The target was a metalloregulator of the ArsR/SmtB family of transcription factors, with the sequence: MNDDIIKETGTETEGTDIAGTEDAAKIKEVTDTLPDEDTLDELEELFKIFGDSTRIKILYALHIKEMCVMDISLALGMSQSAISHQLRVLRQTRLIRSRRDGKNIYYSLADEHVHTIISMGLEHIEE

The starting design was a helical minibinder of 92 residues: SSERVERFVERIEELAEELRREDNVFAAAFGMAYVVVRFGEDAEYREPLYRLLRRLERFADEAEDEEERRFLEGFAEGMAEKLREYERRARS

The site was mostly helical. On the target it ran from a loop at T33 to P35, along a largely nonpolar face bearing L40, L43, F47 and F50, to I56 and Y60, and it included the C-terminal stretch from H113 to E127. The binder approached it mainly with helices 1, 2 and 4. All structures, and all judgments of whether binding rose, fell or held, came from computation rather than measurement.

The first variant was F39Y, in binder helix 2, where the phenylalanine only grazed target T33 and L43. It was predicted to bind about as tightly as the starting design, which remained the working design. The tyrosine brushed target T39 and L43, so the added hydroxyl probably had little to gain or disturb.

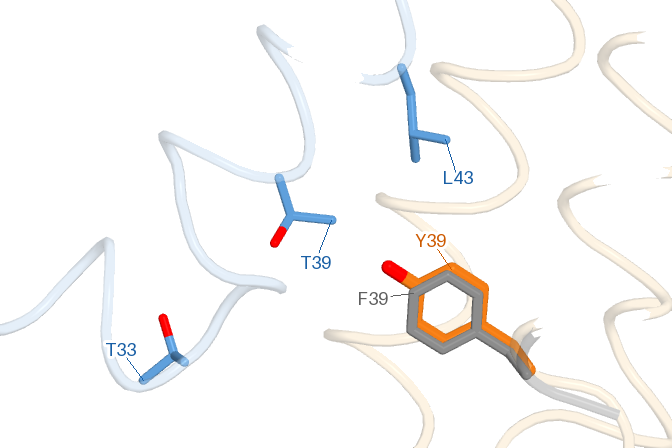
F39Y beside target T33, T39 and L43, with the old side chain in gray, the new one in orange and target residues in blue. Only one of the repeated predictions is pictured each time, with dashes for its possible hydrogen bonds; the text counts only contacts that most of the models share.

G31D/E77K changed a helix 2 glycine lying near target F47 and F50, and a helix 4 glutamate in faint contact with target H124. Recognition was predicted to deteriorate sharply, and the pair was discarded. No reliable bound arrangement emerged. Forcing a carboxylate against aromatic rings could have been the cause, but neither substitution was tested alone.

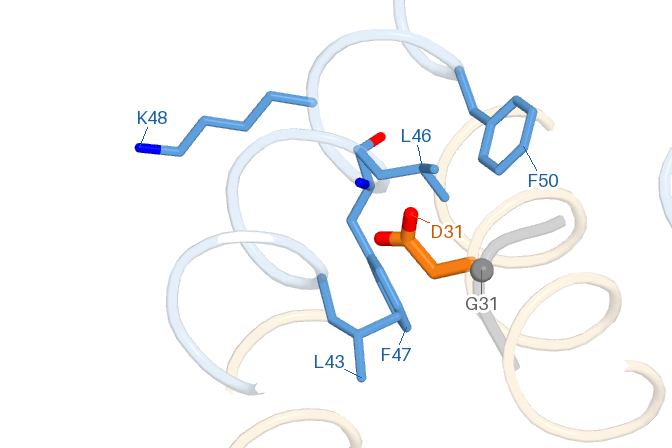
G31D, overlaid on the earlier pose, near target L43, L46, F47 and F50.

M79V/K82Y altered helix 4, where M79 skimmed target M120 and K82 rested on target T116. The predicted outcome was a loss of affinity, and neither was kept. Both new side chains packed against target M120, and the tyrosine retained T116, so the contacts did not explain the loss. Valine's low helix propensity may have contributed.

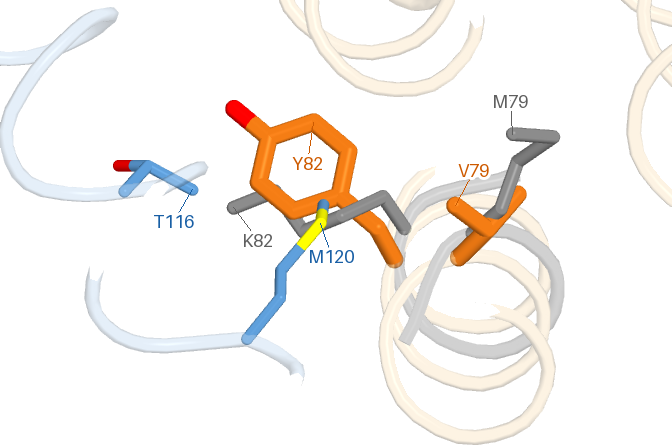
M79V/K82Y with target T116 and M120.

F71L replaced a helix 4 ring that lay against target G121 and I125. The modelled binder fell far short of the working design and was dropped. Leucine only grazed target G121 and H124, while binder A33 and V35 lost their packing, although F26 and F30 gained some. A glycine leaves a flat opening on a helix, which the ring probably covered better than leucine could.

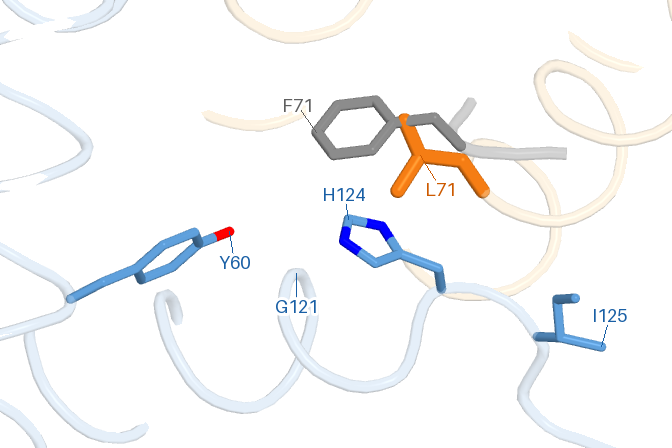
F71L among target Y60, G121, H124 and I125.

G74A added a methyl group to helix 4 at a point of slight contact with target H124. Predicted binding was essentially unchanged, and glycine stayed. Alanine packed against the histidine, but binder F71 lost target I125, so the effects may have cancelled.

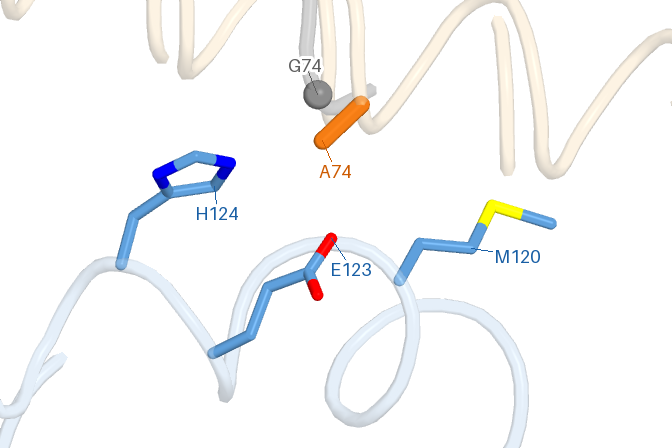
G74A near target M120, E123 and H124.

A27Q/A28R enlarged two helix 2 alanines, the first set against target F50 and the second just reaching F47. Next to the working design, this variant was predicted to bind worse and was set aside. Glutamine met target F47 and G51, while arginine remained marginal. New contacts appeared elsewhere, but binder V35 lost target L43 and F47, suggesting that the added bulk had displaced the helix.

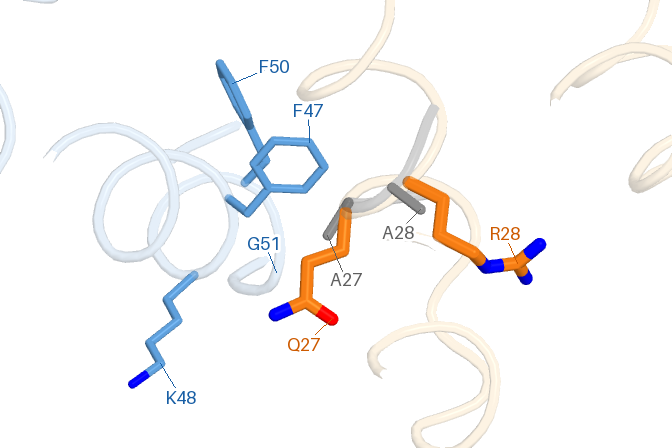
A27Q/A28R beside target F47, K48, F50 and G51.

F8Y modified a helix 1 ring nestled among target P35, L40 and L43. The variant was predicted to bind less tightly and was not retained. Tyrosine kept the same neighbors, though binder N24 gained a hydrogen bond and F71 lost target I125. The likely cost was placing a hydroxyl in nonpolar surroundings.

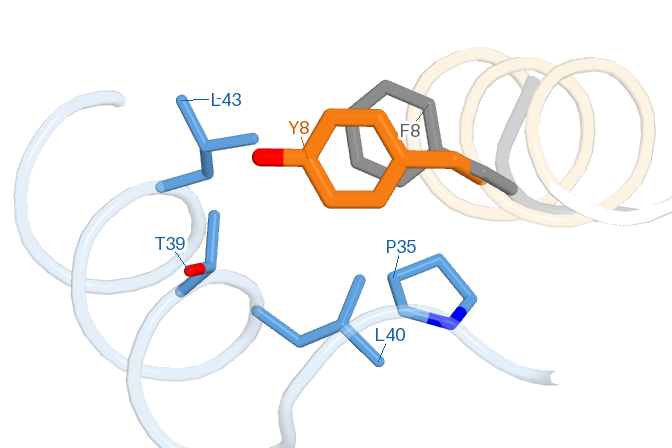
F8Y among target P35, T39, L40 and L43.

V5A shortened a helix 1 residue that had no lasting contact with the target. Recognition was expected to improve, and this variant became the working design. Alanine made no steady contact either, but binder R4 now reached target T33, while binder Y45 left target P35. The benefit was presumably indirect, perhaps because alanine suits a helix better than valine does.

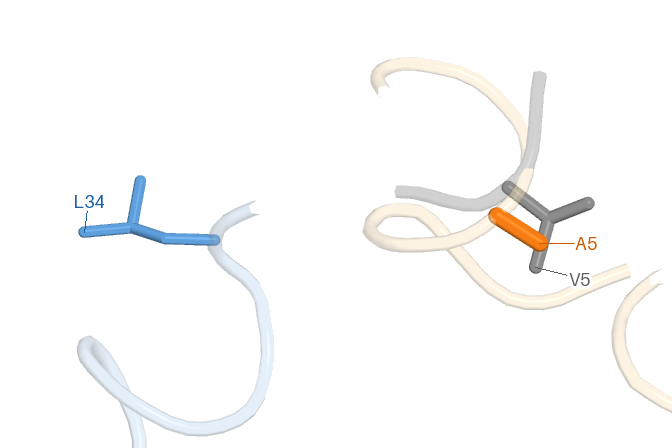
V5A near target L34.

R4Q/F75K changed a helix 1 arginine lying on target T33 and L34, and a helix 4 ring covering target M120 and G121. The prediction was a loss of affinity, so both were rejected. Glutamine kept only L34, while lysine packed on M120 and hydrogen bonded to the target backbone at I117, I118 and M120. Those bonds may not have repaid the cost of burying a charge, although R4Q could also have been responsible.

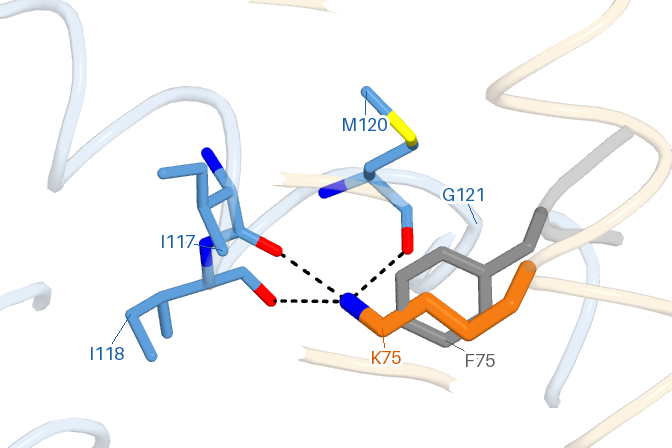
F75K with target I117, I118, M120 and G121.

Y45M/E77R altered positions in helices 3 and 4, neither of which held a steady target contact in the working design. This binder was predicted to outbind its parent and replaced it. Methionine packed against target L34, and arginine formed a salt bridge with target E127. Binder F39 also gained target P35, while R4 lost target T33. A flexible nonpolar chain at the loop and a positive charge near the acidic C-terminus were both plausible gains, but their shares could not be separated.

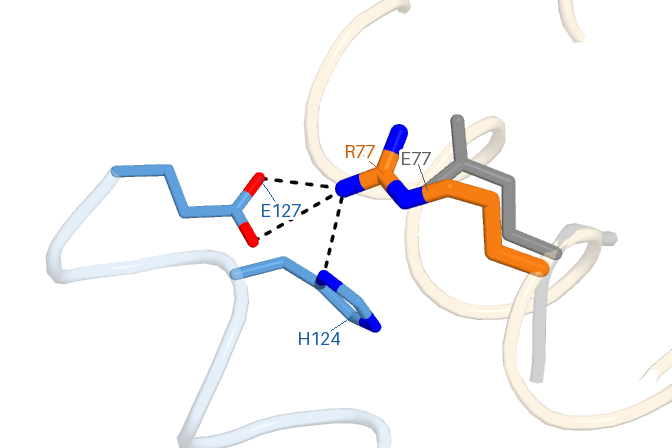
E77R beside target H124 and E127.

F30N replaced a helix 2 ring that spanned target F50, I56 and Y60. Weaker binding was expected, and phenylalanine stayed. Asparagine reached only F50, and binder V35 lost target F47. The small amide probably left this hydrophobic patch underfilled.

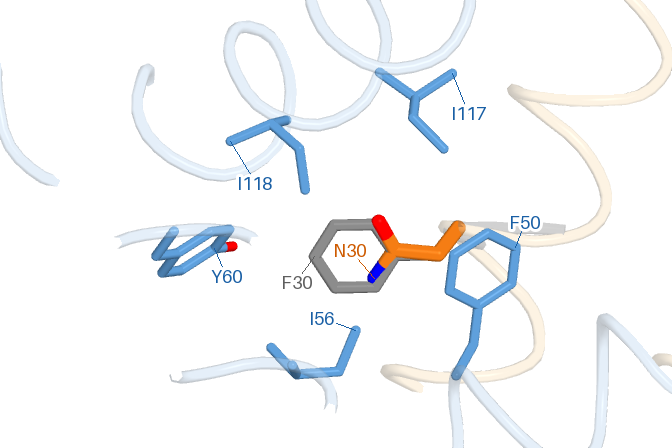
F30N among target F50, I56, Y60, I117 and I118.

V35Y enlarged a helix 2 residue seated against target L43 and F47. Compared with the working design, the variant was predicted to bind far worse and was discarded. Tyrosine added target L46, but the neighboring binder residue Y34 lost target L43. The ring had probably crowded a space that valine already filled.

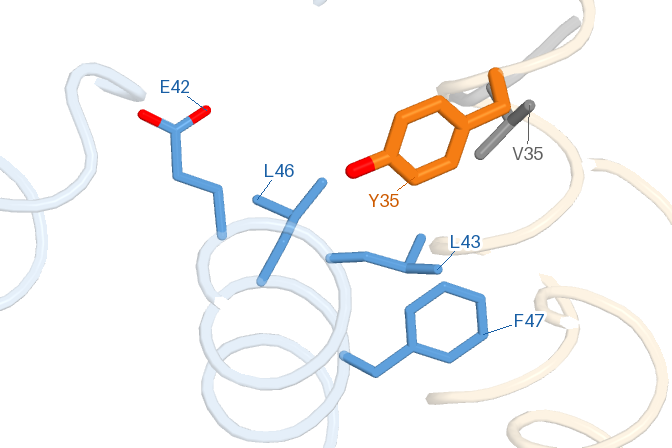
V35Y with target E42, L43, L46 and F47.

R70S shortened a helix 4 side chain in glancing contact with target H124. The variant was predicted to bind about as tightly as the working design, and arginine was retained. Serine touched the histidine just as lightly, suggesting that the long charged chain contributed little.

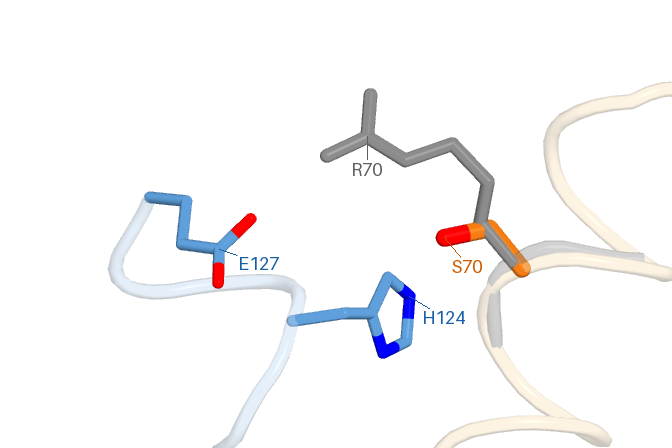
R70S near target H124 and E127.

L15F put a ring in helix 1, where leucine lay against target E44 and F47. Recognition was expected to continue largely unaltered, so leucine stayed. Phenylalanine added target L40, and binder I12 gained packing, but binder E18 came close to target E44. Repulsion between the glutamates may have offset the extra contact.

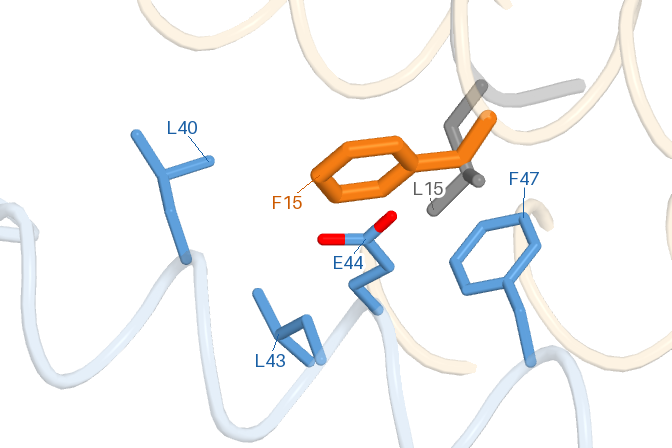
L15F beside target L40, L43, E44 and F47.

F8Y was then made in the working design carrying V5A/Y45M/E77R, where the ring still sat among target P35, L40 and L43. The predicted outcome was a large loss of affinity, and it was again rejected. Tyrosine kept those neighbors, while binder R11 switched its salt bridge from target E37 to E44. Losses in both backgrounds suggested that this pocket tolerated a hydroxyl poorly.

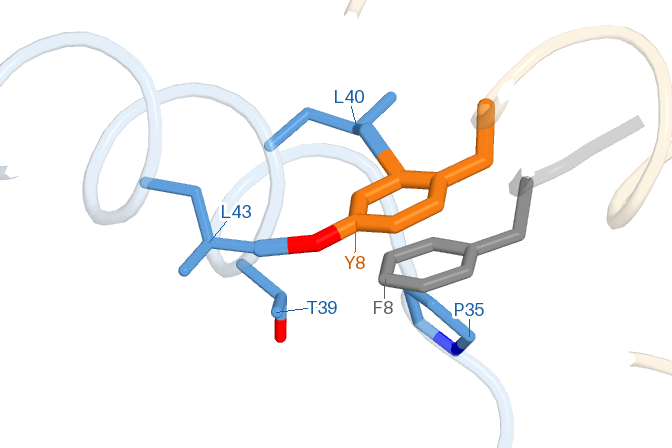
F8Y in the later background, with target P35, T39, L40 and L43.

F26Q exchanged a helix 2 ring that had no steady target contact for an amide. The modelled binder outperformed the working design and took its place. Glutamine hydrogen bonded to the backbone of target F50. Binder A27 lost that residue, but binder F30 gained target I117 and G121, and binder M79 gained target M120. The new bond may have seated helix 2 more favorably.

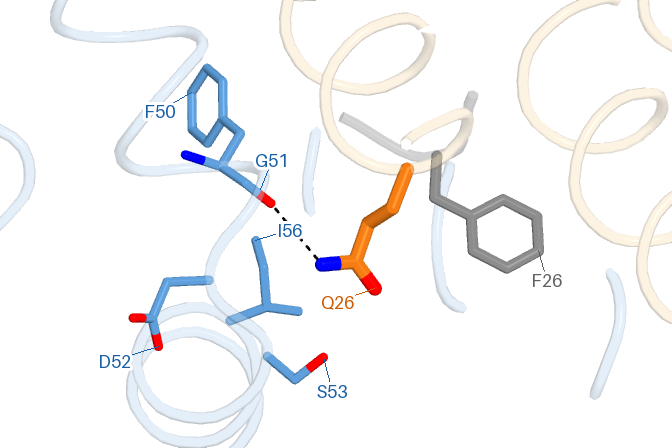
F26Q beside target F50, G51, D52, S53 and I56.

F75I replaced the helix 4 ring over target M120 and G121 with a branched aliphatic chain. Little change in binding was expected, and phenylalanine was kept. Isoleucine held both contacts, while binder I12 gained target F47 and binder M79 lost target M120. Nonpolar character appeared to matter more here than aromaticity.

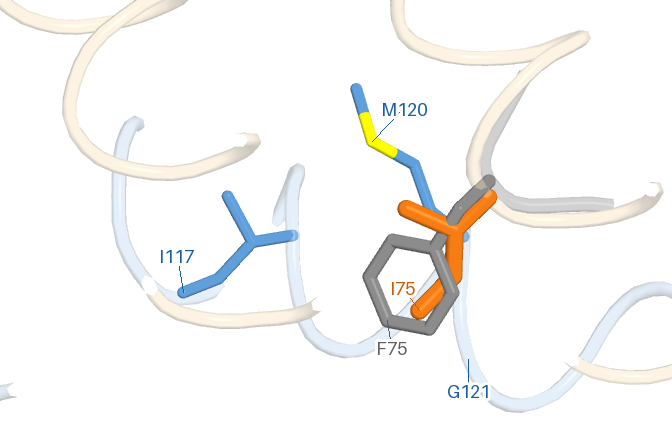
F75I with target I117, M120 and G121.

The best design overall carried V5A/F26Q/Y45M/E77R. It had a confidently modelled interface and was predicted to bind far better than the start: SSERAERFVERIEELAEELRREDNVQAAAFGMAYVVVRFGEDAEMREPLYRLLRRLERFADEAEDEEERRFLEGFARGMAEKLREYERRARS

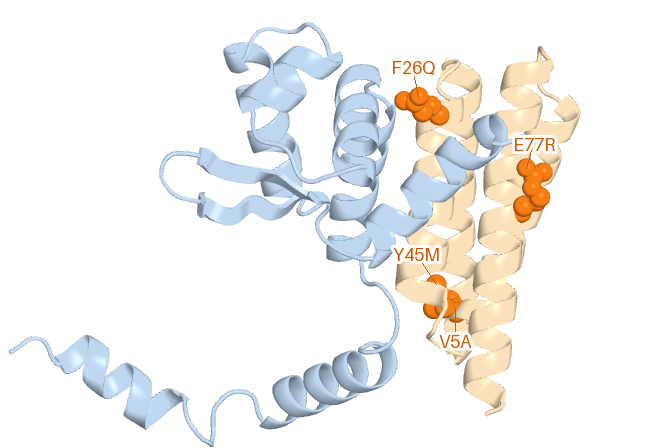
The final complex, with the target in pale blue, the binder in pale orange and the side chains that differ from the start as orange spheres.

The predictions favored a closely fitted hydrophobic center. On the binder, this meant phenylalanine at position 8 against target P35, L40 and L43, a large nonpolar group at 30 against target F50, I56 and Y60, and compact valine at 35 against target L43 and F47. Binder Y34 bridged the target's L43 face and I117, although it was never varied. Along the target's C-terminal helix, binder position 71 preferred phenylalanine to leucine, whereas 75 accepted phenylalanine or isoleucine. Binder positions 15, 39, 70 and 74 tolerated the substitutions tried.

Around this center, the predictions favored alanine at binder position 5, glutamine at 26 to bond with the target backbone and, as a pair, methionine at 45 near target L34 with arginine at 77 near target E123 and E127. They argued against a hydroxyl at binder position 8, a small polar group at 30 and bulk at 35. Less certainly, because those substitutions came in pairs, they also argued against charge at 31 or 75, long side chains at 27 and 28, and valine at 79 with tyrosine at 82.